# Swapping side chains on a minibinder for a response regulator

Our target was a bacterial response regulator receiver domain-containing protein.

Target sequence: MNEINLACVVEDDPVHLFLTKQVITLSGMVKHTVVCPNGKDAYDMLVSRISSSETLPDLILLDLNMPVWDGWQFLDEISALSLDQKITIYIVTSSSDEDDLRRAEKYNLSNNYIIKPITLEKLKEIIYAMN

Starting minibinder: SPRERRLKQIRYYPEVLYEEAKQAYKELRPGDKEKLRLINSLIDGAIFATKHYVMVAPENEELKKALKELKEKAKAGDLKGAIEVVEKILKIIQ

Co-folded model of the target and the binder:
């Protein structure tokens, strides 16, 4: 069965958050979802789970343009974490800017870059590829 | 301006949802409950996105009227009619 246990949606836009939650529900492929409104809250959530030996997200859907910490700062900060578990990260953003695409290459995320909104078909593709 | 940037962001979602809903409706066959759920979800998404556009641009009376019509079509289960109203909304906000 192609199913993941925990997805983290890092998104401050209530419209895309609504759409993403609908897609996750329709897929039937995600047991649990945690929502973080910015990169700092997402980082703090990861640190808390590591320190408590709790399960980490299997998948993070990461917006780039957010308040407090943008997606790039989140990526920089998590690079310093010692993770016992593989976390699949996809950038989900409104930006088709060539500079952002090139910047994603530096994090090995050039193939994990989605233009908003995420669709049901795309989410299924992501989860299938995670196996 | 921040307001204009926000309106451009919101405007994009109904367009993508419209195209996906239109294609899904073309492919819909009797008894395809999953496709039906998808189409209804896309219409609900369009309603939600349009509500947010109205919140940022509350002076747009034509849009408010179209949003009411969209909600009525969705409640009635009129999928084709709802998709046509989403197209009308796109023209209003373009």
């Amino acid at each position: 069965m192609n199913e993941i246990n925990l997805a983290c949606v890092v998104e401050d836009d209530p419209v895309h958050l609504f759409l993403t939650k609908q897609v996750i529900t329709l897929s039937g492929m995600v047991k649990h979802t945690v929502v973080c409104p910015n990169g700092k809250d997402a980082y703090d959530m990861l640190v808390s789970r590591i320190s408590s030996s709790e399960t980490l997200p299997d998948l993070i859907l990461l917006d780039l343009n957010m308040p407090v910490w943008d997606g790039w700062q989140f990526l920089d900060e998590i690079s310093a974490l010692s993770l016992d578990q593989k976390i699949t990260i996809y950038i989900v953003t409104s930006s088709s800017d060539e500079d952002d695409l090139r910047r994603a290459e530096k994090y090995n995320l050039s193939n994990n870059y989605i233009i908003k909104p995420i669709t049901l078909e795309k989410l299924k593709e992501i989860i299938y590829a995670m196996n | 301006s921040p307001r204009e940037r926000r309106l451009k962001q919101i405007r994009y979602y109904p367009e993508v949802l419209y195209e996906e809903a239109k294609q899904a409706y073309k492919e819909l066959r009797p008894g395809d409950k999953e496709k039906l759920r998808l189409i209804n979800s896309l219409i609900d998404g369009a309603i939600f996105a349009t509500k947010h556009y109205v919140m940022v641009a509350p002076e747009n009376e034509e849009l408010k009227k179209a949003l009411k019509e969209l909600k009525e079509k969705a409640k009635a289960g009129d999928l084709k009619g709802a998709i046509e109203v989403v197209e009308k909304i796109l023209k209003i906000i373009q």

Every structure and outcome here was computed by a predictive model, and none was measured.

## Arg6Lys

We began in the binder's first helix, where Arg6Lys was predicted to be detrimental for binding to the target. Arg6 had formed a salt bridge with target Asp13. Lysine kept the charge but found no steady partner, and binder Ser41 lost its backbone hydrogen bond to target Gln22. Arginine's longer reach and forked tip may have mattered, and the starting design remained the current lead.

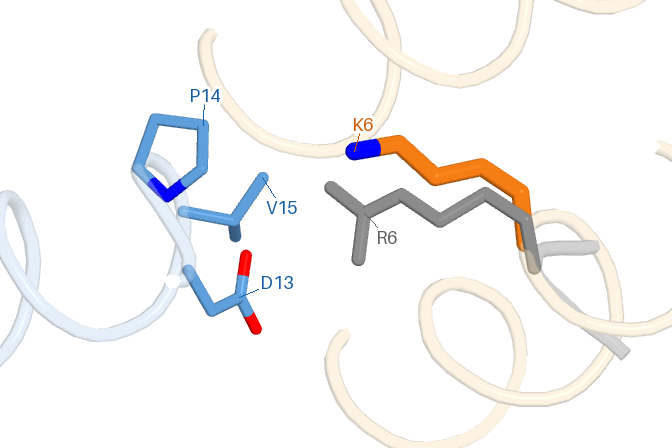
Arg6Lys near target Asp13, Pro14 and Val15, with the old side chain gray, the new one orange and target residues blue. These views use one predicted model apiece and draw its polar contacts as dashes; the text follows the consensus of the predictions, so the two can differ.

## Arg37Trp

What Arg37Trp produced, in the second helix, was much weaker predicted binding. Arginine had rested against target Leu26, but with tryptophan the model could not place the binder reliably. Perhaps the rigid rings were too bulky for this spot. The swap was dropped.

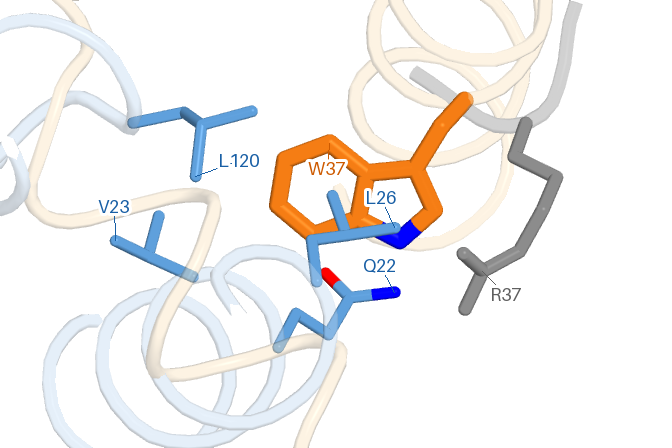
Arg37Trp laid onto the earlier pose, with target Gln22, Val23, Leu26 and Leu120.

## Arg37Ala

At the same position, Arg37Ala versus the current lead came out stronger in the prediction. Alanine only grazed target Leu26, and binder Ser41 lost a hydrogen bond to target Gln22, so the contacts did not explain the gain. Taken with the tryptophan result, it suggested that a small side chain fitted more easily. Ala37 was carried forward.

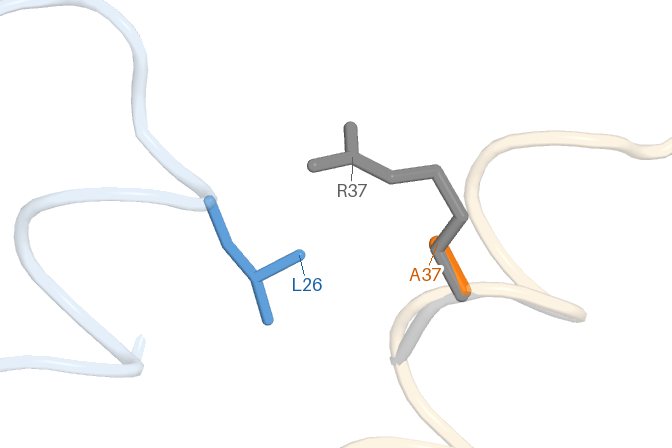
Arg37Ala beside target Leu26.

## Ala49Pro

Per the model, Ala49Pro probably lowered affinity a great deal. Alanine, in the second helix, had only brushed target Val15, yet the proline variant had no dependable binding position. Proline lacks the backbone hydrogen that helps hold a helix together, so the damage was plausibly to the helix itself. Ala49 stayed.

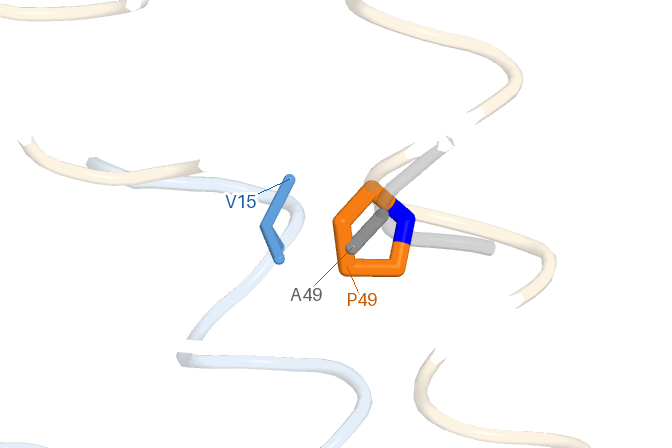
Ala49Pro laid onto the earlier pose, near target Val15.

## Tyr12Arg

Introduced into the current lead, Tyr12Arg produced a predicted gain in binding. This first-helix tyrosine had lain against target Pro117, whereas arginine hydrogen-bonded to the backbone of target Lys116. Binder Ser41 also recovered its hydrogen bond to target Gln22 and its packing against target Leu26. A long, flexible hydrogen-bond donor may have suited this exposed loop backbone, and Arg12 joined the current lead.

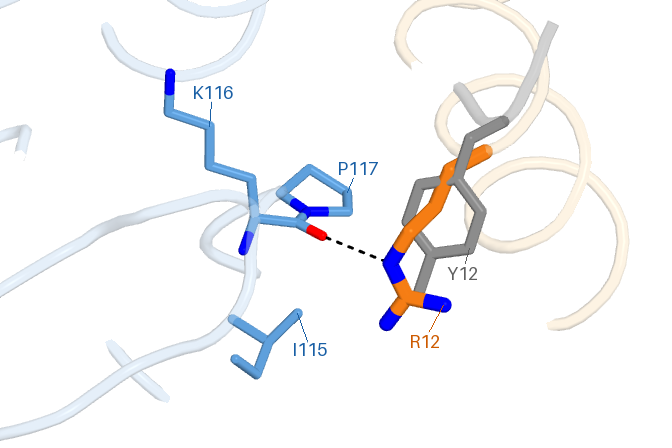
Tyr12Arg with target Ile115, Lys116 and Pro117.

## Leu17Gln

When Leu17Gln was modeled, the complex was strongly destabilized. Leucine, in the first helix, had packed against target Leu19, which glutamine hardly reached, and binder Glu20 lost its contact with target Thr119. A polar amide was probably a poor replacement in a hydrophobic pairing, so Leu17 remained.

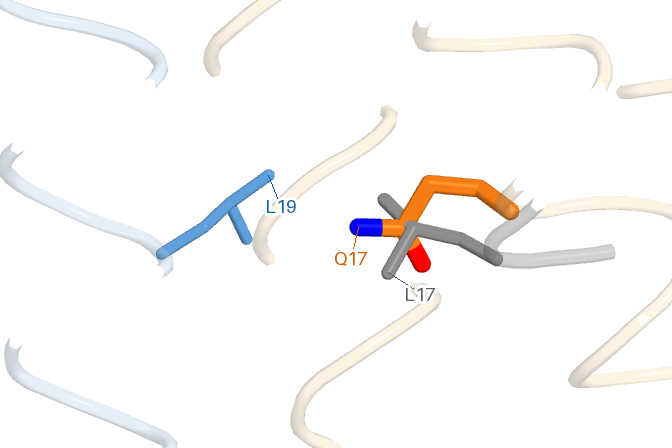
Leu17Gln beside target Leu19.

## Glu62Ala

For binding to the target, Glu62Ala was predicted to be roughly neutral. This position sat in the third helix, and neither side chain made lasting contact with the target, which was likely why losing the charge mattered so little. The current lead did not change.

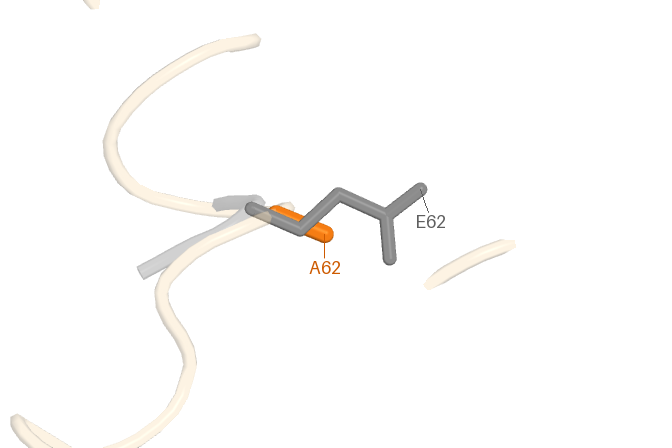
Glu62Ala, with no target residue close enough to draw.

## Ser41Arg

What Ser41Arg produced in the model was far weaker binding. From the second helix, serine had hydrogen-bonded to target Gln22 and nestled against target Leu26. With arginine, no convincing arrangement of the complex emerged. Such a close approach probably left little room for a long, charged side chain, and the swap was discarded.

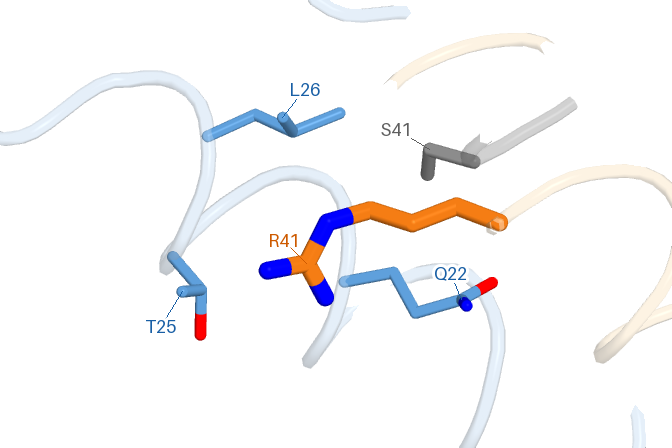
Ser41Arg with target Gln22, Thr25 and Leu26.

## Glu20Gly

Back in the first helix, Glu20Gly versus the current lead was computed to be much weaker. Glutamate had leaned on target Thr119, while glycine merely skimmed target Leu26, and the binder shifted. Binder Gln9 gained packing and a hydrogen bond at target Ser94, and binder Arg12 settled against target Pro117.

But binder Tyr13 lost its hydrogen bond to target Asp13, and binder Ser41 lost its backbone bond to target Gln22 and its packing against target Leu26. The new contacts apparently could not compensate, and glycine may also have loosened the helix. Glu20 stayed.

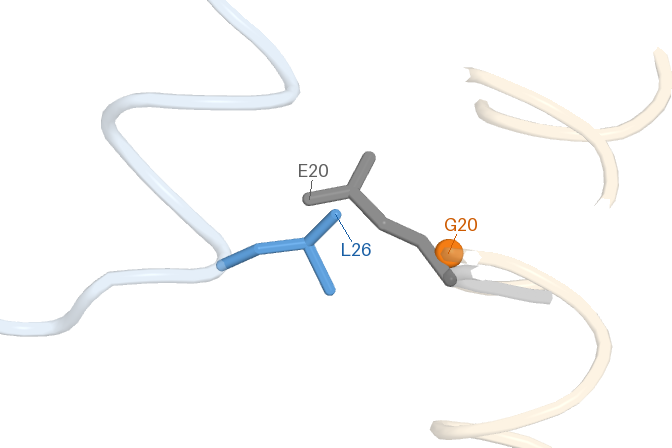
Glu20Gly near target Leu26, with the old binder laid onto the new pose.

## Glu20Ser

According to the model, Glu20Ser probably cut affinity sharply. Where glutamate had reached target Thr119, serine left the binder without a trustworthy placement. Glycine and serine are both short and less inclined to form helices, so reach or helix stability could have explained both steps. This swap was dropped too.

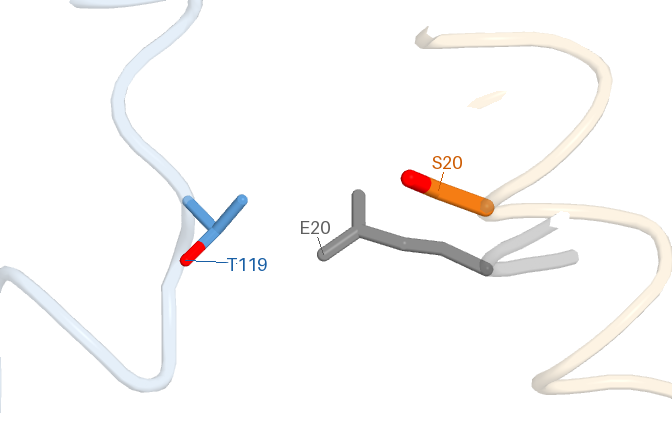
Glu20Ser laid onto the earlier pose, near target Thr119.

## Ile10Leu and Leu28Tyr

Introduced together, Ile10Leu and Leu28Tyr produced a gain in predicted binding. In the first helix, Ile10 had made no steady contact, but leucine, which branches farther from the backbone, packed against target Val15. Binder position 28, in a loop, had no lasting target contact before or after. The new hydrophobic contact was a tempting explanation, but no variant separated the swaps. Both were carried forward.

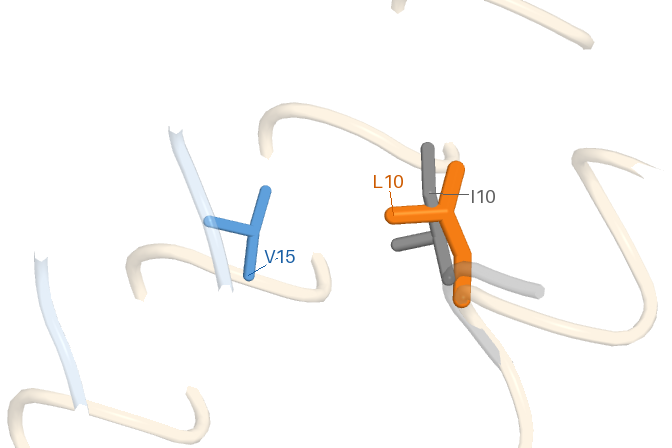
Ile10Leu beside target Val15.

## Arg12Tyr and Ala37Arg

When the reversions Arg12Tyr and Ala37Arg were modeled, the complex was destabilized. In the current lead, Arg12 now hydrogen-bonded to the backbone of target Ser94, and tyrosine traded that for packing against target Pro117. Binder Arg37 again lay against target Leu26, while binder Ser41 lost a hydrogen bond to target Gln22. This agreed with the earlier single swaps, though it could not apportion the loss. Neither reversion was kept.

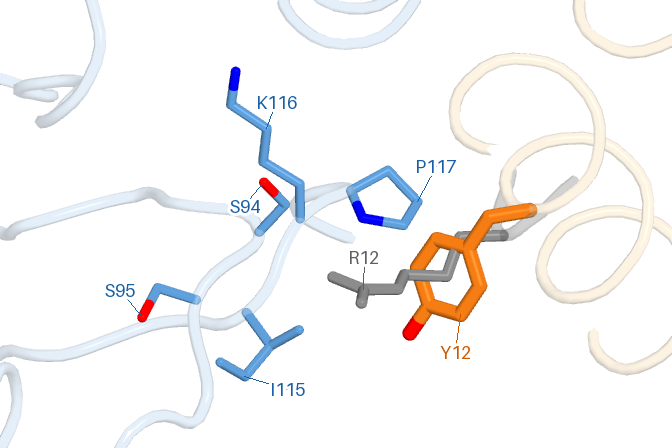
Arg12Tyr with target Ser94, Ser95, Ile115, Lys116 and Pro117.

## Leu38Pro

For binding, Leu38Pro was predicted to be severely detrimental. Leucine had only lightly touched target Leu26 and Leu120. Proline packed against that Leu26, and binder Arg12 gained contact with target Pro117. However, binder Glu20 came away from target Thr119, and binder Ser41 lost its backbone bond to target Gln22 and its packing against target Leu26. Proline probably distorted the second helix, and Leu38 remained.

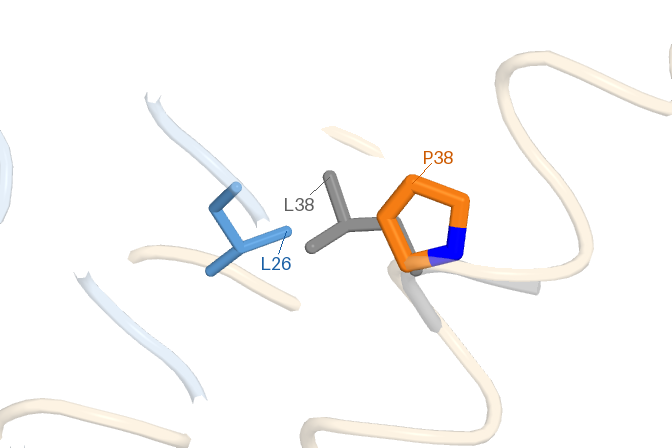
Leu38Pro near target Leu26, with the old binder laid onto the new pose.

## Arg12Tyr and Glu20Gln

Set against the current lead, Arg12Tyr with Glu20Gln was predicted to bind more weakly. Tyrosine gave up the bond to target Ser94, instead bonding to the backbone of target Lys116 and resting on target Pro117. Glutamine preserved the contact with target Thr119, but binder Ser41 lost a hydrogen bond to target Gln22 and its packing against target Leu26. This step could not show whether glutamine alone was tolerated, and both swaps were dropped.

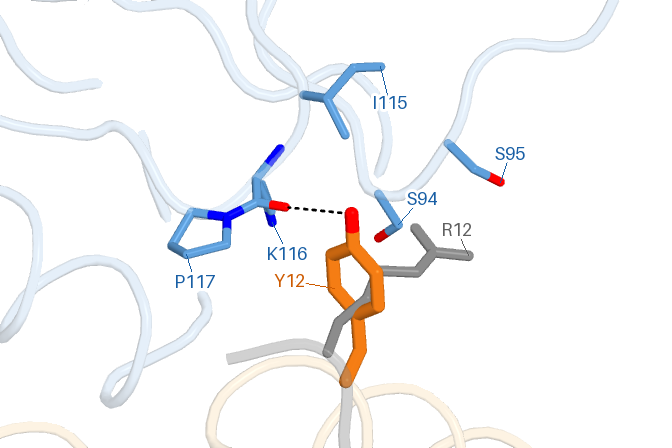
Arg12Tyr among target Ser94, Ser95, Ile115, Lys116 and Pro117.

## Tyr13Arg

Per the model, Tyr13Arg probably lowered affinity drastically. This first-helix tyrosine had hydrogen-bonded to target Asp13 while fitting against target Val15, His16, Leu19, Lys116 and Pro117. With arginine, the model found no reliable way to seat the binder. A flexible, charged chain presumably could not replace a broad ring on this partly hydrophobic surface. Tyr13 stayed.

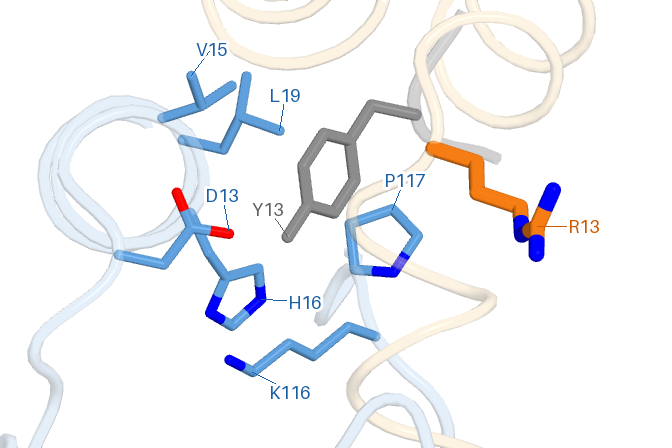
Tyr13Arg laid onto the earlier pose, with target Asp13, Val15, His16, Leu19, Lys116 and Pro117.

## His52Met

Introduced into the current lead, His52Met produced a loss in predicted binding. Histidine, in the second helix, had covered target Pro14 and Val15, and methionine held only the valine. Binder Leu38 gained packing against target Leu120, apparently too little to compensate. A flat ring may have suited the proline better, and His52 was retained.

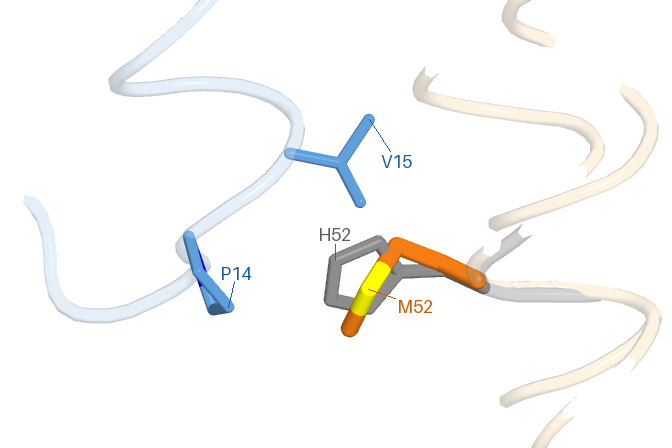
His52Met with target Pro14 and Val15.

## What the predictions favored

The best design combined Ile10Leu, Tyr12Arg, Leu28Tyr and Arg37Ala. It was predicted to bind far better than the start, with a confidently modeled interface.

Final sequence: SPRERRLKQLRRYPEVLYEEAKQAYKEYRPGDKEKLALINSLIDGAIFATKHYVMVAPENEELKKALKELKEKAKAGDLKGAIEVVEKILKIIQ

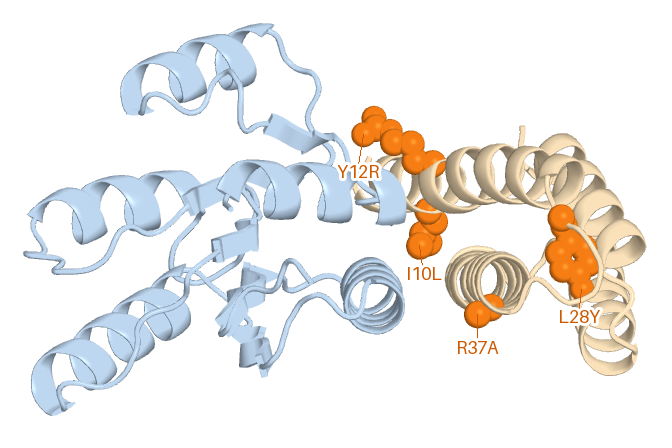
The whole final complex, with the target pale blue, the binder pale orange and the changed side chains as orange spheres.

So what did this target want? On the binder's first helix, the predictions favored Arg6 and aromatic Tyr13 facing target Asp13, hydrophobic Leu17 against target Leu19, Arg12 reaching the target's loop backbone, and a long side chain such as Glu20 at target Thr119. Binder Val16, never varied, met target Pro117. Binder Leu10 met target Val15, though it was tested only alongside Tyr28.

On the binder's second helix, they favored a small residue at 37, small, polar Ser41 at target Gln22, and the His52 ring over target Pro14 and Val15. Binder Phe48, also unvaried, covered target Val15 and Phe18.

The predictions argued against proline in that helix, bulk at binder positions 37 and 41, very short side chains at 20, and giving up the ring at 13 or the hydrophobic side chain at 17.